# Designing a minibinder for a Phytoplasma DUF4065 protein

The target was a DUF4065 domain-containing protein from Phytoplasma, possibly a single domain of it. Its site combined strands, loops and helices, with aromatic side chains among charged ones.

Target sequence: MTNNNPTHHAPAEKTTTNIFDLANYIITVSYQQKHEINHTKLQNLLYYAQAYHLIQNNHQPLFEEPIEAWPNCPLIPDLYFEIRKYPLQKLPLLPQATNNPLSKEQQKTLDFIINQFKHKTPKELNRQVCQEDPWEDRFGNYDISLNRITNQDLIDYFTPRFPRYFY

Starting binder, 71 residues: SPLVERLKAIVEFLLEEAKDANIDPEKIIRLKEALEAVQSVDESLEETFEFLLHELYDAMKKVIKELKENQ

Modelled complex:
Amino acid sequence: MTNNNPTHHAPAEKTTTNIFDLANYIITVSYQQKHEINHTKLQNLLYYAQAYHLIQNNHQPLFEEPIEAWPNCPLIPDLYFEIRKYPLQKLPLLPQATNNPLSKEQQKTLDFIINQFKHKTPKELNRQVCQEDPWEDRFGNYDISLNRITNQDLIDYFTPRFPRYFY
Amino acid sequence: SPLVERLKAIVEFLLEEAKDANIDPEKIIRLKEALEAVQSVDESLEETFEFLLHELYDAMKKVIKELKENQ
């Protein structure tokens, strides 16, 4: 007797992991490799990872959760509201993760981005991010209804500047 | 409202970023007052609400500018 009720959708495969799975990967690797990491750097790494992934994977996003231009940084609010519950000194693994395995392409992106910025302090990386058009254009207009940094914003800014950021 | 709730979260985030940065206390007071004004107004008063949003953004801008200068 076979209990076969599952619906198999291509969209479901795109959503088998969530932002917390990606965050936990970054947290784990950063601690294992002894790279400085905090709440702010985690958000900035995910921001760059989305940009890199979009460009390297035919404009397929690394994650679907929105990135917004907040004061002093781009950040993912879905992640922020969960991680702010924990002390700043050490990020825990976040329990909202599905713990489904990351795809090969997701891991490749995260490994690249962690390595690319491994020597940047949280303050150095955040200063860099806040000088870039995706954040500046959305926050600088002072219109919260338009503060989402879209995938197209990232593609437009980072594609012509790819070798400057990702080498 | 959802907009005002999100603005509150954004301002609280900025205040947390600024707490150890030695920001001019008058700017912090003005930011808190601007948020309170936005939270207190009837959003259906569209011109007043839009004015108060502009004042809130200006107050945030001043704190952000000093935060960047102090770091």

Every structure and binding outcome here was computed, not measured. Binder helix 1 lay against target Trp70, Pro71 and Ile144, while helix 3 reached target Phe139 and Tyr142. Each candidate added binder mutations to the template, the best design so far, and was compared with it.

## Candidate 1

Lysine went in place of Glu50, and glutamate in place of Lys68. Predicted affinity improved greatly, making this the template. Neither new side chain made a substantial contact. Binder Tyr57 lost target Ile144 but, along with binder Met60, gained target Phe139, which may have helped.

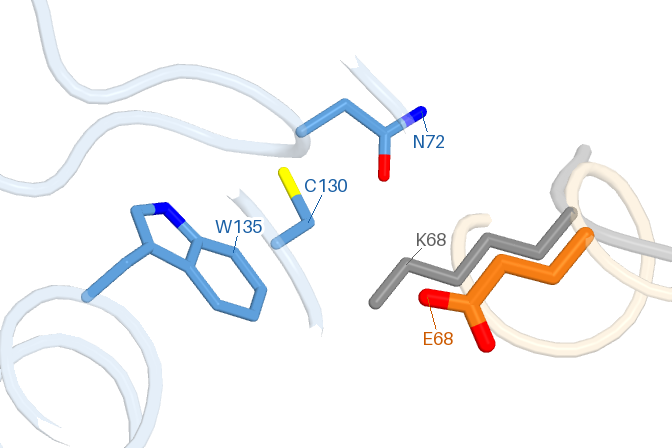
Glutamate in place of Lys68 near target Asn72, Cys130 and Trp135, with the old side chain gray, the new orange and the target blue. These views use one predicted model apiece and draw its polar contacts as dashes; the text follows the consensus of the predictions, so the two can differ.

## Candidate 2

From what the model said, isoleucine in place of Leu7, leucine in place of Phe13 and tyrosine in place of Leu14 likely diminished binding greatly. No reliable pose emerged. Phe13 had nestled among target Trp70, Cys73, Leu75 and Tyr80, a patch leucine might underfill.

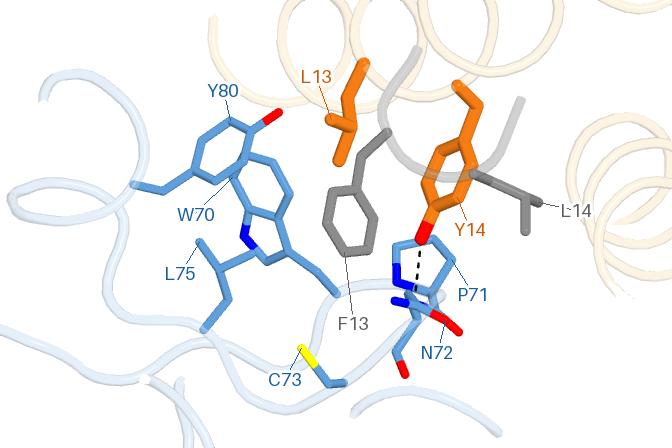
Leucine and tyrosine in place of Phe13 and Leu14, near target Trp70, Pro71 and Tyr80.

## Candidate 3

With phenylalanine in place of Ile64 and arginine in place of Gln71, predicted binding was far weaker. The model could not place the binder confidently. A ring may have crowded target Pro71 and Phe139, or arginine repelled target Lys123, which Gln71 had hydrogen-bonded.

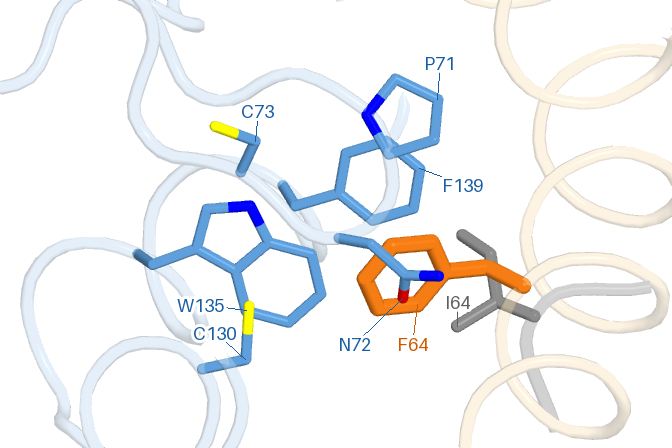
Phenylalanine in place of Ile64, overlaid on the template pose near target Pro71 and Phe139.

## Candidate 4

The model suggested that arginine in place of Lys61 left affinity higher than before. Arginine kept lysine's packing against target Phe139 and Tyr142, adding a salt bridge to target Glu136 and a hydrogen bond to Tyr142. Its longer reach and extra donors probably explained the gain. This became the template.

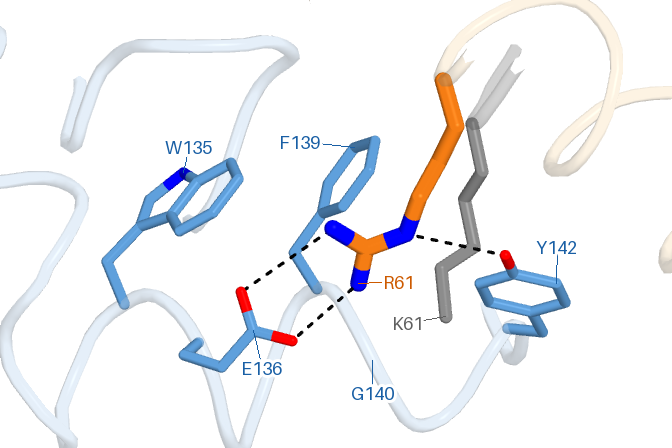
Arginine in place of Lys61, near target Glu136, Phe139 and Tyr142.

## Candidate 5

Glycine went in place of Glu17, and phenylalanine in place of Arg61. Predicted affinity worsened sharply, with no dependable pose. Phenylalanine could not supply arginine's polar bonds, and glycine may have loosened helix 1.

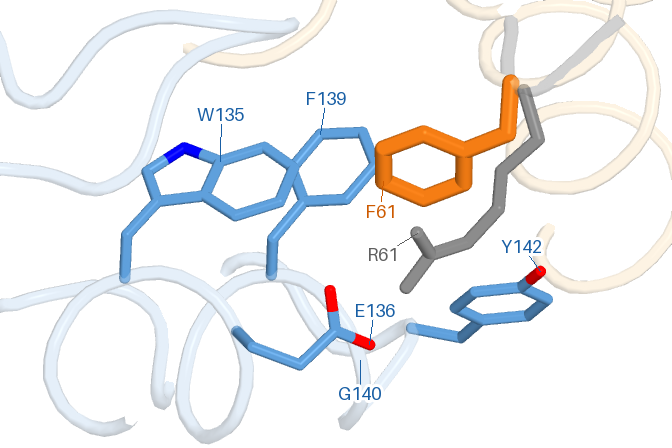
Phenylalanine in place of Arg61, overlaid on the template pose near target Glu136 and Tyr142.

## Candidate 6

According to the model, methionine in place of Arg6, leucine in place of Ala9 and tyrosine in place of Leu14 likely weakened binding greatly. The binder docked differently. Position 6 traded its contacts, including a salt bridge to target Glu68, for target Phe139. Positions 9 and 14 lost target Phe81 and Pro71, respectively.

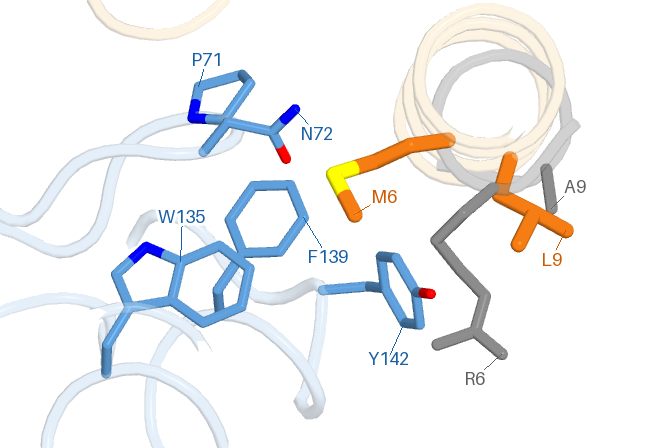
Methionine and leucine in place of Arg6 and Ala9, near target Phe139, with the old binder overlaid on the new pose.

## Candidate 7

With alanine in place of Leu14 and glutamine in place of Arg61, the modelled binder may well have bound far less avidly. Alanine still touched target Pro71, but glutamine lost target Glu136 and Tyr142, and binder Ile64 left target Phe139. Those losses plausibly outweighed binder Met60's new contact with Pro71.

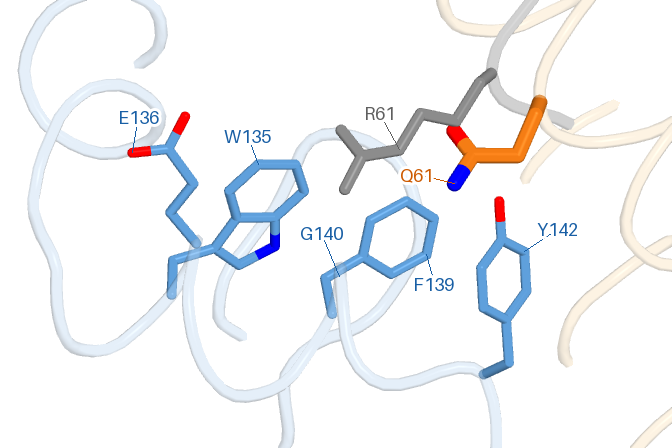
Glutamine in place of Arg61, near target Glu136, Phe139 and Tyr142.

## Candidate 8

The model suggested that glutamate in place of Leu53, phenylalanine in place of Met60 and arginine in place of Glu68 raised affinity. All three entered the template.

Glu53 hydrogen-bonded to the backbone of target Ile144, despite the like charge of nearby target Asp143. Phe60 spanned target Pro71 and Phe139, where methionine had reached only Phe139. Arg68 hydrogen-bonded to target Asn72 and touched target Cys130. Binder Glu12 and Lys50 also formed salt bridges with target Arg84 and Asp143, respectively. No single mutation could be credited.

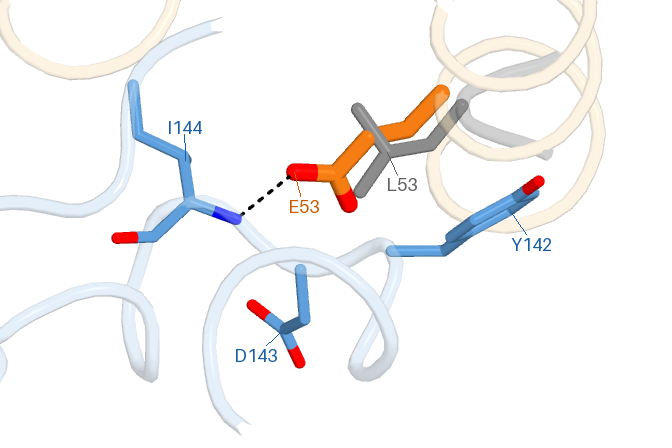
Glutamate in place of Leu53, near target Tyr142, Asp143 and Ile144.

## Candidate 9

Methionine went in place of Ile10, glutamine in place of Asp58 and threonine in place of Arg61. Predicted affinity improved, and this became the template. Met10 retained target Trp70, Pro71 and Ile144, while binder Ala9 gained Trp70. Gln58 rested against target Tyr142, which aspartate had hydrogen-bonded. Thr61 kept only arginine's hydrogen bond to Tyr142, so the salt bridge was apparently dispensable. These contacts did not clearly explain the gain.

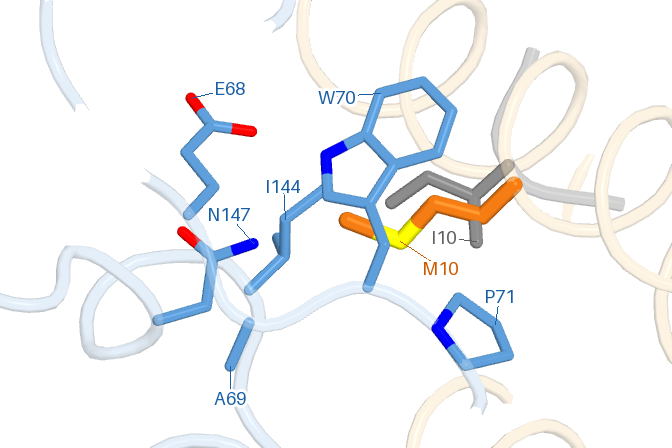
Methionine in place of Ile10, near target Trp70, Pro71 and Ile144.

## Candidate 10

From what the model said, histidine in place of Arg6 and serine in place of Gln58 likely diminished binding greatly. No credible pose remained. Shorter, mostly neutral histidine was probably a poor partner for target Glu68, and serine offered target Tyr142 less surface.

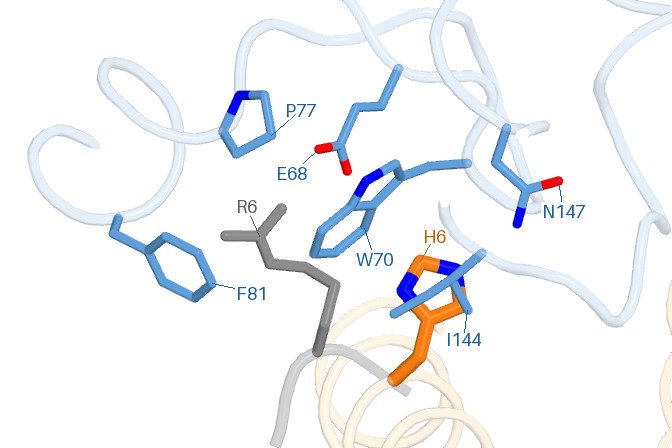
Histidine in place of Arg6, near target Glu68, Trp70 and Ile144.

## Candidate 11

With aspartate in place of Glu17, predicted binding was far weaker and the pose uncertain. Glu17 had only grazed target Thr40, so contacts did not explain this. Aspartate's poorer fit in helices may have mattered.

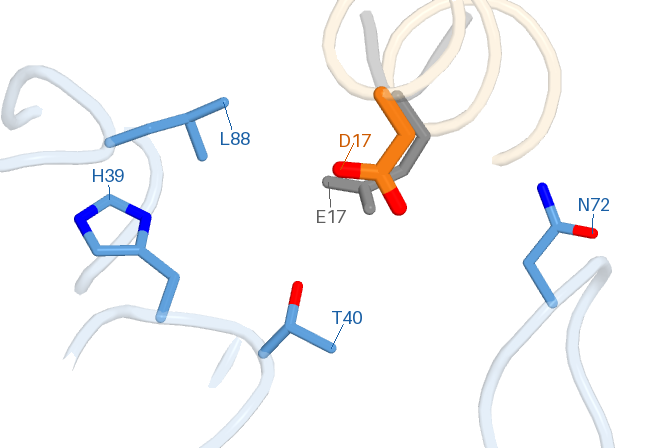
Aspartate in place of Glu17, near target Thr40 and Asn72.

## Candidate 12

The model suggested that isoleucine in place of Tyr57, serine in place of Thr61 and methionine in place of Ile64 left affinity far lower. Position 57 lost target Phe139, positions 57 and 61 merely brushed target Tyr142, and position 64 lost target Asn72. A new salt bridge from binder Arg68 to target Glu136 apparently could not compensate.

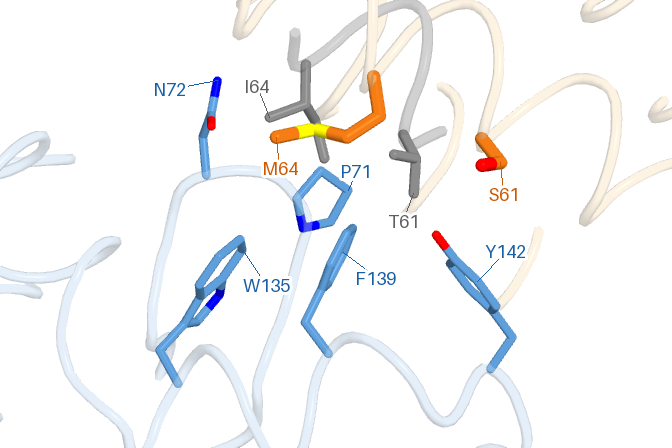
Methionine and serine in place of Ile64 and Thr61, near target Pro71, Phe139 and Tyr142.

## Candidate 13

Isoleucine went in place of Leu3, aspartate in place of Ala9 and leucine in place of Glu17. Predicted affinity fell steeply, leaving no trustworthy pose. Ala9 had sat against target Trp70 and Phe81, where burying a charge could be costly.

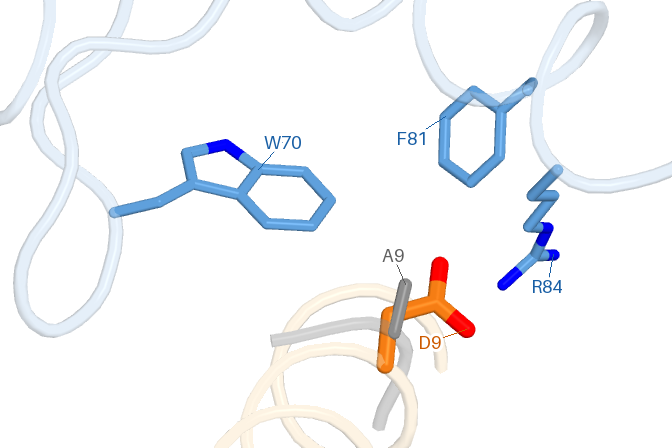
Aspartate in place of Ala9, overlaid on the template pose near target Trp70 and Phe81.

## Candidate 14

According to the model, valine in place of Arg6, alanine in place of Leu14 and glutamine in place of Glu17 likely weakened binding greatly. Docking became unreliable. Valine could not form the salt bridge to target Glu68, and alanine offered target Pro71 less surface.

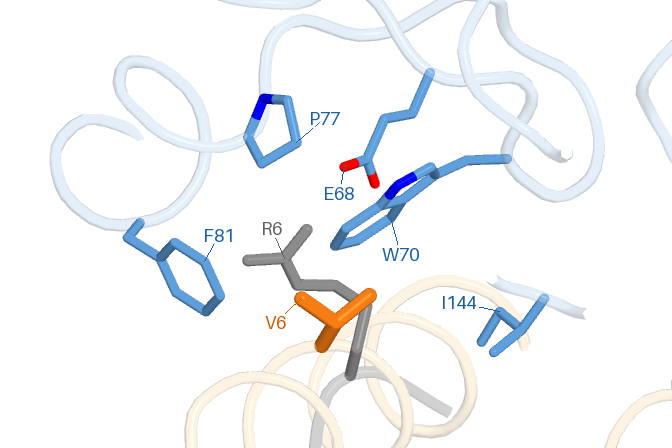
Valine in place of Arg6, near target Glu68, Trp70 and Pro77.

## Candidate 15

With alanine in place of Leu3, glutamine in place of Glu17 and isoleucine in place of Glu43, the modelled binder may well have bound much as before. Gln17 hydrogen-bonded to target Asn72 and the backbone of target Pro71, perhaps offsetting Ala3's thinner contact with target Ile144. Position 43 still had no lasting contact. The template stayed unchanged.

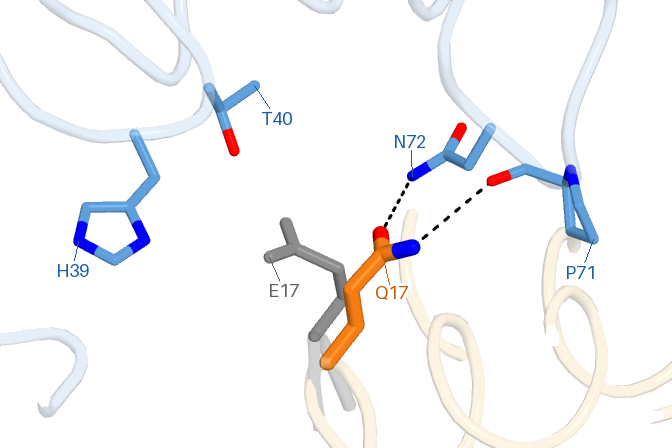
Glutamine in place of Glu17, near target Pro71 and Asn72.

## Candidate 16

The model suggested that tyrosine in place of Phe60, leucine in place of Ile64 and glutamate in place of Arg68 left affinity far lower, without a reliable pose. Glutamate had served in earlier templates, so disturbed packing against target Pro71 and Phe139 seemed the likelier cause.

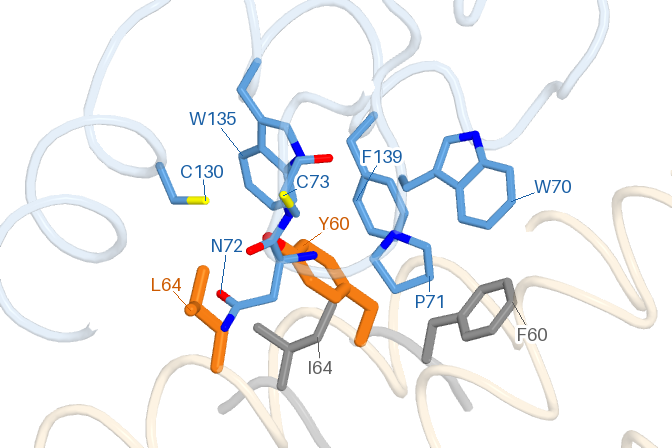
Tyrosine and leucine in place of Phe60 and Ile64, overlaid on the template pose near target Pro71 and Phe139.

## Candidate 17

Tyrosine went in place of Arg6, and asparagine in place of Glu53. Predicted affinity worsened sharply, and the binder's placement was doubtful. Arginine's salt bridge to target Glu68 and glutamate's backbone bond to target Ile144 were both plausible casualties.

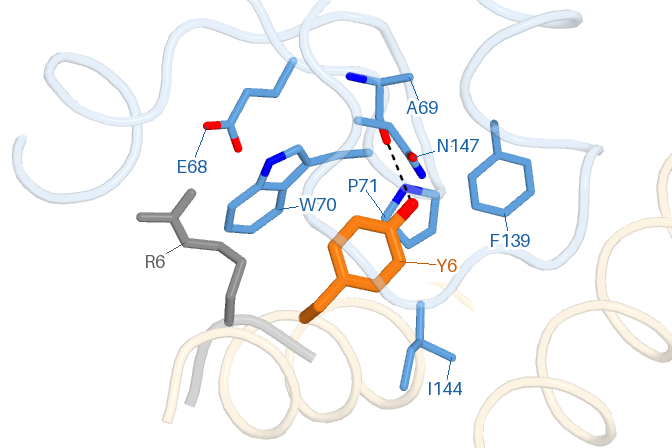
Tyrosine in place of Arg6, near target Glu68, Trp70 and Ile144.

## Candidate 18

From what the model said, methionine in place of Leu3 and histidine in place of Ala9 likely diminished binding greatly. No convincing pose appeared. Position 3 had accepted alanine, hinting that the problem was histidine crowding target Trp70 and Phe81.

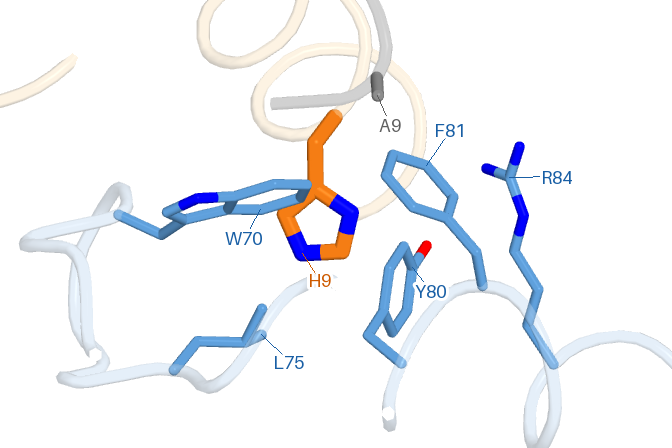
Histidine in place of Ala9, overlaid on the template pose near target Trp70 and Phe81.

## Candidate 19

With valine in place of Phe60, predicted binding was far weaker, with no settled pose. Valine was probably too short to reach target Pro71 and Phe139; the longer methionine had at least reached Phe139.

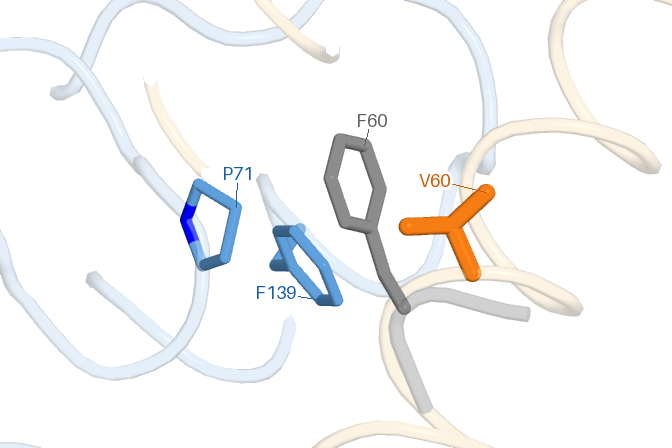
Valine in place of Phe60, overlaid on the template pose near target Pro71 and Phe139.

## The final design and what the target wanted

Candidate 9 was best overall, with a confidently modelled interface and far stronger predicted binding than the start. Its new residues were Met10, Lys50, Glu53, Gln58, Phe60, Thr61 and Arg68.

Final sequence: SPLVERLKAMVEFLLEEAKDANIDPEKIIRLKEALEAVQSVDESLEETFKFLEHELYQAFTKVIKELRENQ

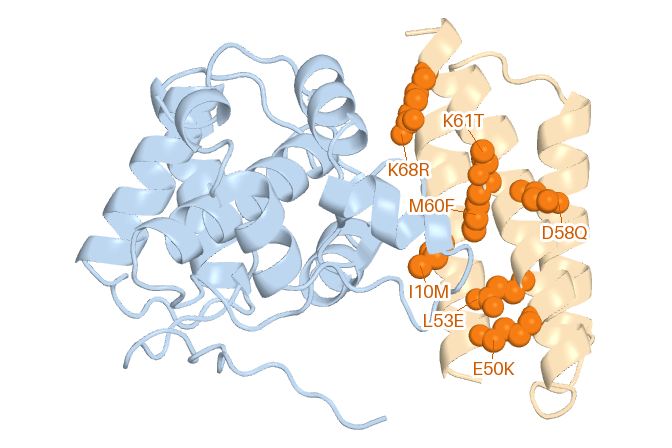
The final complex, with the target pale blue, the binder pale orange and side chains differing from the start as orange spheres.

On binder helix 1, the predictions favored Arg6 paired with target Glu68, small Ala9 against target Trp70 and Phe81, and hydrophobic Met10, Phe13 and Leu14 around target Trp70 and Pro71.

On helix 3, they favored aromatic Tyr57 and Phe60, with Ile64, covering target Pro71, Phe139 and Tyr142. Position 61 did best when hydrogen-bonded to target Tyr142, through arginine or threonine. Binder Lys50, Glu53 and Arg68 added polar bonds to target Asp143, the Ile144 backbone and Asn72, respectively.

The clearest mutations to avoid were aspartate at binder position 17 and valine at 60, each tested alone. The predictions also disfavored replacing binder Arg6, Leu14 or Ile64, or enlarging Ala9, though that evidence came only from combined mutations.